# Nanobody variants against base plate wedge protein 53

The target was base plate wedge protein 53 from Microbulbifer: MDEDFAPRESDLSQTYREGDVTVQIDIYEDGEGGWLLEIVDENNNSTVWEDSFDTEQEALDEALDALREEGIAAFVGPVQEADEHW

The starting nanobody, numbered sequentially along its chain, was: EVQLLESGGGEVQPGGSLRLSCAASGFKISLAVMSWYRQAPGKQREWVSTILPRGITDYAESVKGRFTISRDNAKNTLYLQMSSLRAEDTAVYYCAKQPAYSPSKGTGDNLYWGQGTLVTVKP

Backbone model:
Amino acid sequence: MDEDFAPRESDLSQTYREGDVTVQIDIYEDGEGGWLLEIVDENNNSTVWEDSFDTEQEALDEALDALREEGIAAFVGPVQEADEHW
Amino acid sequence: EVQLLESGGGEVQPGGSLRLSCAASGFKISLAVMSWYRQAPGKQREWVSTILPRGITDYAESVKGRFTISRDNAKNTLYLQMSSLRAEDTAVYYCAKQPAYSPSKGTGDNLYWGQGTLVTVKP
Repeated sequence: MDEDFAPRESDLSQTYREGDVTVQIDIYEDGEGGWLLEIVDENNNSTVWEDSFDTEQEALDEALDALREEGIAAFVGPVQEADEHW
Repeated sequence: EVQLLESGGGEVQPGGSLRLSCAASGFKISLAVMSWYRQAPGKQREWVSTILPRGITDYAESVKGRFTISRDNAKNTLYLQMSSLRAEDTAVYYCAKQPAYSPSKGTGDNLYWGQGTLVTVKP
């Protein structure tokens, strides 16, 4: 088992659906004793939380709070929507 | 402060290969969503490839099977291996870092960009 070479994914990682839209809540070790939170849409657009979490449950709770507060649509689509000069 | 510096661009014949590099500083690329974009003269910027913190990769349909995104976390460097290059791949290639989410700012601001490196595929 190669636990030192790749971050371990939490069993709390899960698919979240709202209507026809789905995202993946990914929770995995940050390599420093904490847990990183990422929400990934169907097109692999990813939202990564700024701070790691002390526990997997705190990361999941935050993911669910963010999805409820912002709506699932906030976590889908292109990452550069505000820069027209490109 | 976030800095991204692309290199490795140049001229190549059709069917050739190049590897682009993006040296990152001010953050750990292993904890960030990193992407390559390109912009051909007179065209809009186009997404090419993304690598997620866990190492999951994705590609634009136009480059699948020919380009490979990768990184060396110890060197804090992102790569794009390009092969089977075509004239339509001629563009300035940019390395990009996605801003992190925070509860106070939401999904964050615009991407951080490098200055770009020019790839020319000669006919």

All structures and binding effects described here were computed, not measured.

## CDR2 and CDR3 along the target's strands

The first variant, L52→V, shortened a CDR2 leucine that rested against target S46. It scored below the starting design, which remained the template, the best design so far. No reliable pose emerged, so the contacts offered no explanation.

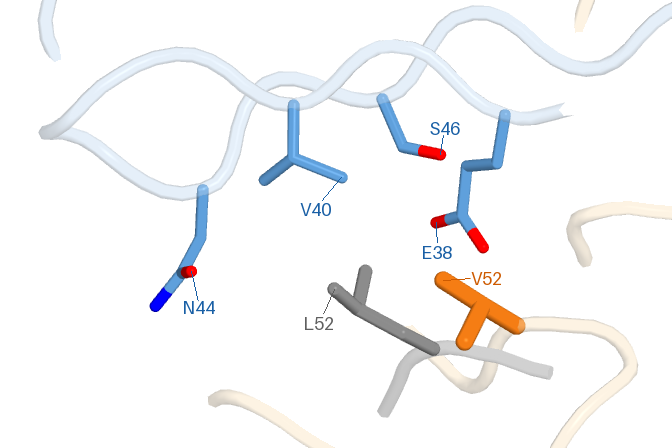
L52→V is shown near target E38, V40, N44 and S46, with the old side chain gray, the new one orange and target residues blue. These views use one predicted model apiece and draw its polar contacts as dashes; some don't hold up in repeat predictions, and the text doesn't count them.

In CDR3, P103→L replaced a proline that only grazed target E62. This was predicted to be harmful. The binder could not be placed with confidence, though proline's rigidity may have helped shape the loop.

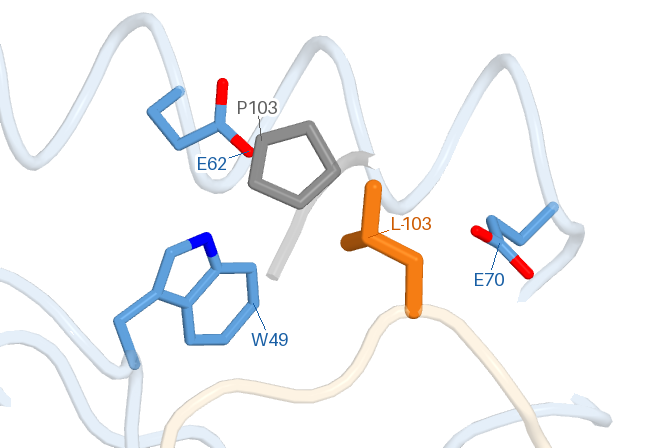
P103→L is shown near target W49, E62 and E70, with the variant laid onto the earlier pose.

L52→K put a lysine in place of the leucine lying against target S46. The variant scored above the template and took its place. In a shifted pose, K52 hydrogen-bonded to target S46 and the N44 backbone and touched W86, while binder S102 gained a hydrogen bond to target E50. The likely advantage was an amine able to donate bonds that leucine's side chain could not.

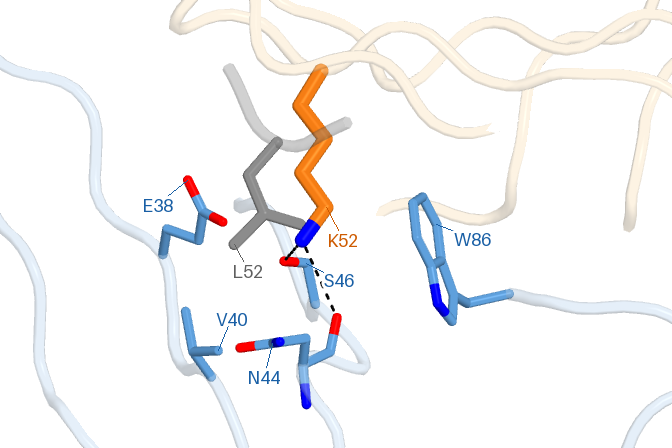
L52→K is shown with target E38, V40, N44, S46 and W86.

R54→I removed a CDR2 arginine that formed salt bridges with target E9 and D26 and leaned on Y28. It scored below the template. The binder sat differently, with I54 against target F5, P7, Y28 and D30, and this packing apparently could not make up for the lost charge pairs.

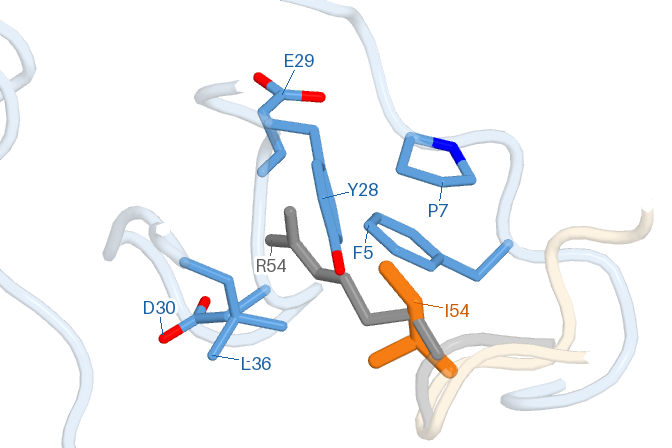
R54→I is shown near target F5, P7, Y28 and D30, with the old binder laid onto the new pose.

A100→E changed a small CDR3 residue in contact with target E50. The replacement was predicted to be harmful. The binder adopted another pose, with E100 close to target E50, where the two negative charges probably repelled each other.

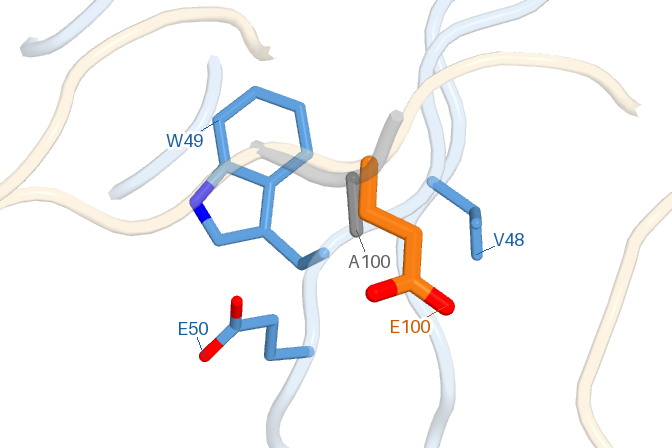
A100→E is shown beside target V48, W49 and E50.

## The three loops around target L36, S46 and E70

L31→F + Y101→R + T107→L altered two loops. In CDR1, L31 had touched target L36. In CDR3, Y101 had lain against target T47, W49, A66, E70 and F75, with a hydrogen bond to E70 and backbone bonds to V48 and E50, while binder T107 had met target A74 and F75.

The combination was predicted to be helpful and became the template. F31 reached target D30, L36 and S52, R101 kept the backbone bonds and formed a salt bridge with target E70, and L107 had no lasting contact. Elsewhere, binder A100 and P103 gained packing, and binder K105 lost a salt bridge to target E50. No single replacement could be credited.

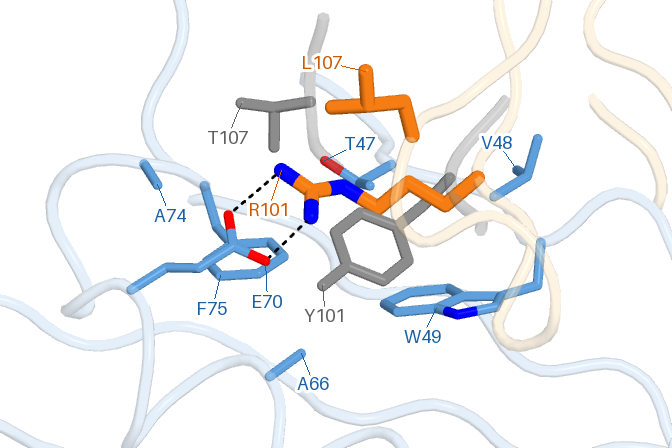
Y101→R + T107→L is shown with target T47, W49, E70, A74 and F75.

K52→L restored the leucine, removing the lysine bonded to target N44 and S46. It scored far below the template. L52 still touched target S46 but made neither hydrogen bond, supporting the idea that this spot favored a polar tip.

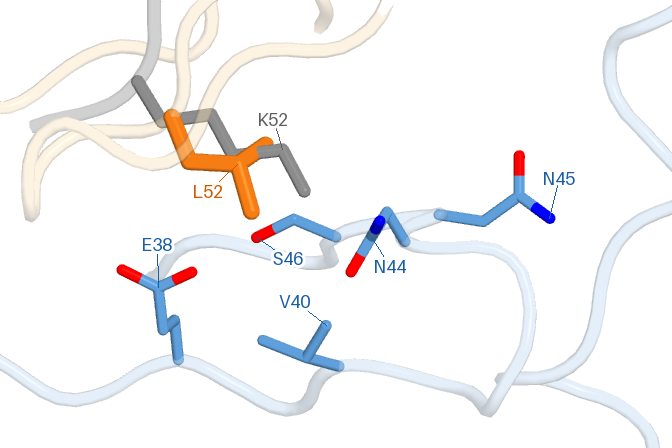
K52→L is shown near target E38, N44 and S46.

F31→D exchanged the ring lying on target D30, L36 and S52 for a short acid. This was predicted to be very harmful. The pose changed, and D31 found no stable partner. Lost packing and repulsion from nearby target acids were both plausible causes.

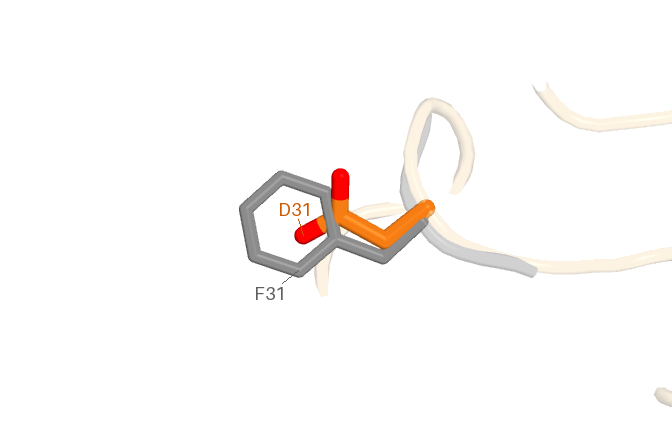
F31→D is shown with the old binder laid onto the new pose and no target residue near enough to draw.

K52→R + R54→L + R101→Y changed the lysine bonded to target N44 and S46, the arginine paired with target E9 and D26, and the arginine paired with target E70. Together they scored below the template. In a shifted pose, R52 paired with target E38, L54 lay on target P7 and Y28, and Y101 hydrogen-bonded to target E70. Losing the earlier polar contacts of CDR2 may have been costly, but the effects were not separated.

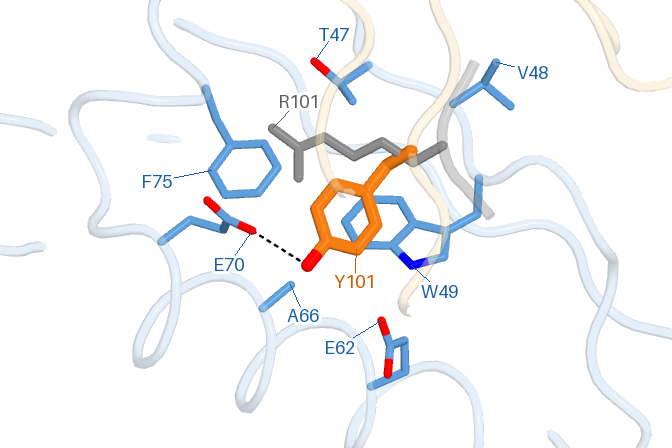
R101→Y, from the triple replacement, is shown with target W49, A66, E70 and F75.

R101→Y alone replaced the arginine that paired with target E70 and touched T47, W49 and F75. It scored above the template and was carried forward. Y101 kept the backbone bonds, packed against target W49, A66, E70 and F75, and hydrogen-bonded to E70. An aromatic ring with a hydroxyl seemed to suit this largely nonpolar patch better. By inference, the earlier gain had come from position 31 or 107, and the preceding loss from position 52 or 54.

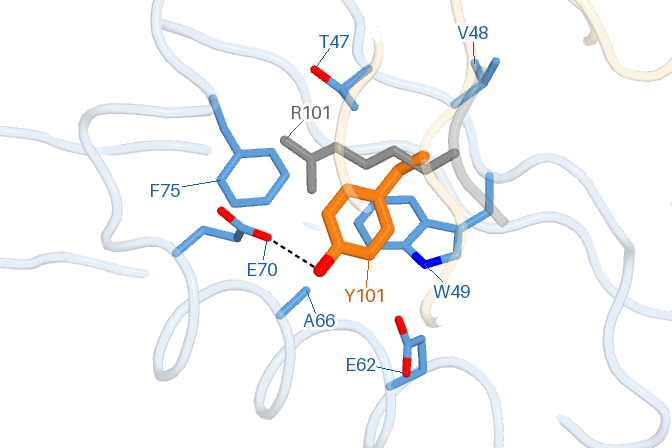
R101→Y alone is shown with target W49, A66, E70 and F75.

## The acidic surface around target D26, D30 and E32

R54→M put an uncharged chain where arginine had paired with target D26 and rested on Y28. It was predicted to be strongly harmful. M54 touched only target P7, and the binder shifted. Although binder K52 picked up target D26, CDR1 lost contacts with target D30, E32 and L36, suggesting that R54 helped position the neighboring loop too.

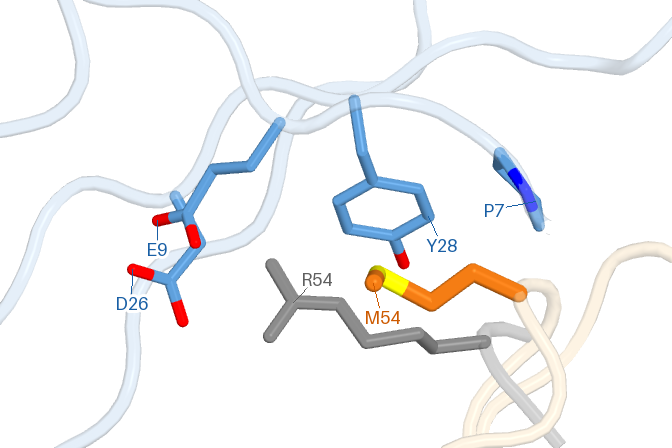
R54→M is shown with target P7, E9, D26 and Y28.

S30→K + Q98→R + Y101→R replaced a CDR1 serine that brushed target L36, a CDR3 glutamine bonded to the target S46 backbone, and the tyrosine beside target W49 and E70. The variant scored below the template. With the pose shifted, K30 bonded to the target D30 backbone and paired with E32, R98 merely skimmed target W86, and R101 paired with target E70. The new salt bridges apparently did not offset losing the tyrosine and the glutamine's bond.

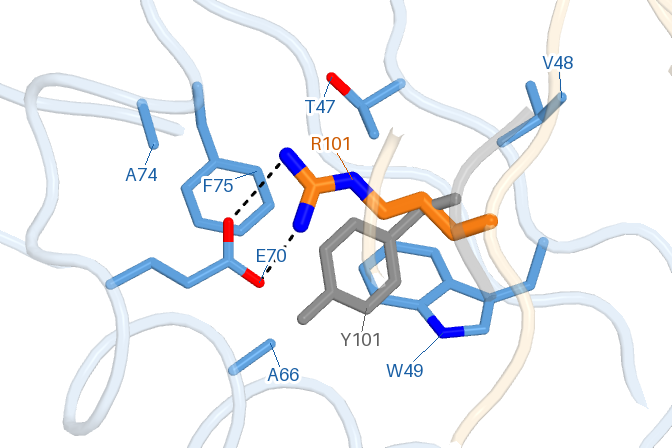
Y101→R is shown near target T47, W49, E70 and F75.

F31→R placed arginine where phenylalanine had covered target D30, L36 and S52. Predicted to be helpful, it entered the template. The pose shifted, and R31 formed salt bridges with target D30 and E32, hydrogen-bonded to S52 and the E50 backbone, and packed against L36 and E50. Binder K97 also paired with target E50, while binder Y101 lost its backbone bond there. Arginine probably suited this site because its long stem preserved packing while its charge complemented the acids.

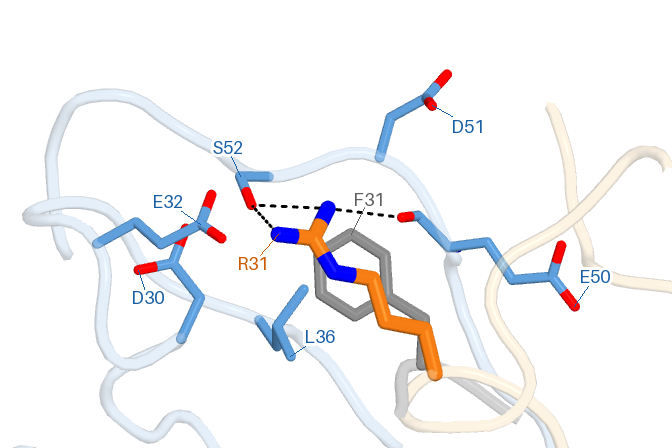
F31→R is shown with target D30, E32, L36, E50 and S52.

## CDR2 between target Y28 and S46

P53→G removed a proline ring resting on target V48. The result scored far below the template. G53 hardly reached target Y28, the binder shifted, and its K28 and R31 lost their salt bridges. A more flexible CDR2 may have unsettled the seating of CDR1.

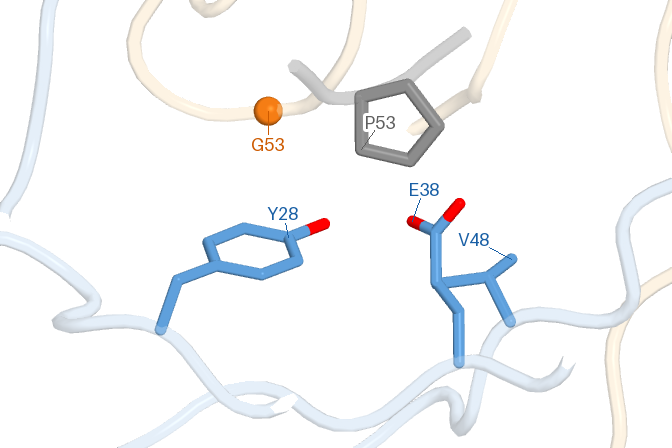
P53→G is shown near target Y28, E38 and V48.

K52→Q substituted a neutral amide for the amine bonded to target N44 and S46. This was predicted to be very harmful. In a shifted pose, Q52 kept the bond to the target N44 backbone but not the one to S46, and binder R31 lost hold of target E50. Polarity alone seemed insufficient without lysine's reach or charge.

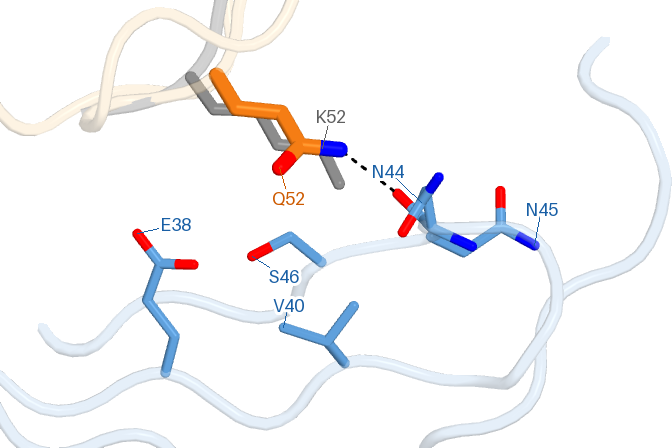
K52→Q is shown near target E38, N44 and S46.

R54→S shortened the residue that paired with target E9 and D26 and lay on Y28. It scored far below the template. The binder took a different pose, with S54 touching target P7 and Y28. Like isoleucine and methionine, serine could not form salt bridges, the likely common cause.

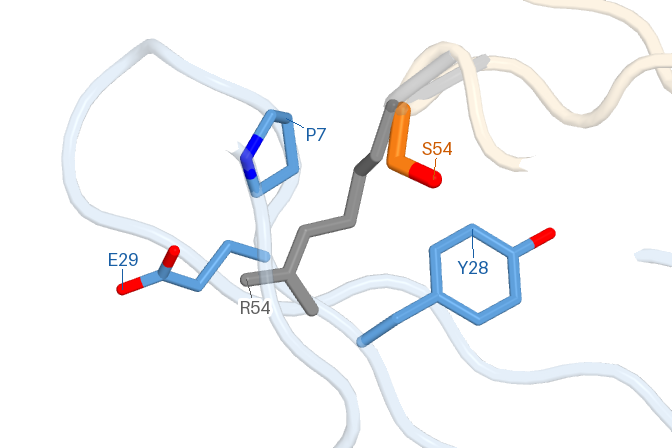
R54→S is shown near target P7, Y28 and E29, with the old binder laid onto the new pose.

## The whole interface

The best design carried L31→R + L52→K + T107→L and scored far above the start, with a confidently predicted interface: EVQLLESGGGEVQPGGSLRLSCAASGFKISRAVMSWYRQAPGKQREWVSTIKPRGITDYAESVKGRFTISRDNAKNTLYLQMSSLRAEDTAVYYCAKQPAYSPSKGLGDNLYWGQGTLVTVKP

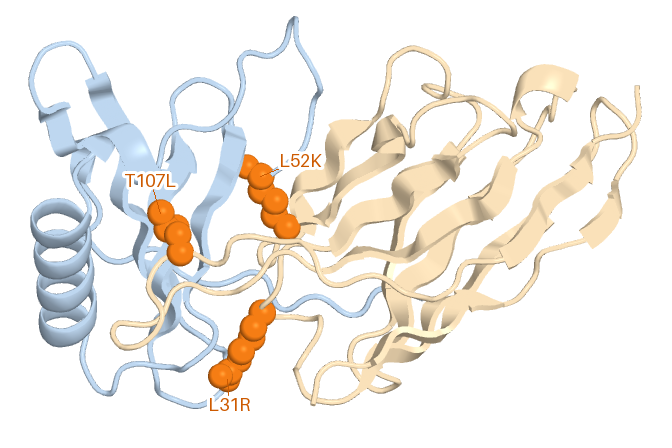
The final complex is shown with the target pale blue, the binder pale orange and side chains that differ from the start as orange spheres.

The predictions favored long, positive side chains at particular binder positions: R31 for target D30 and E32, R54 for target E9 and D26, and K52 for hydrogen bonds to target N44 and S46. At binder position 101 they preferred tyrosine to arginine, with its ring against target W49, A66 and F75 and a hydrogen bond to E70. They also favored keeping binder P53 and P103. Binder Q98 and L107 made contacts in the final model, but neither was tested alone.

The changes to avoid, by these predictions, were acids at binder positions 31 and 100, neutral residues at 52 and 54, and positive charge added at the expense of existing packing and hydrogen bonds.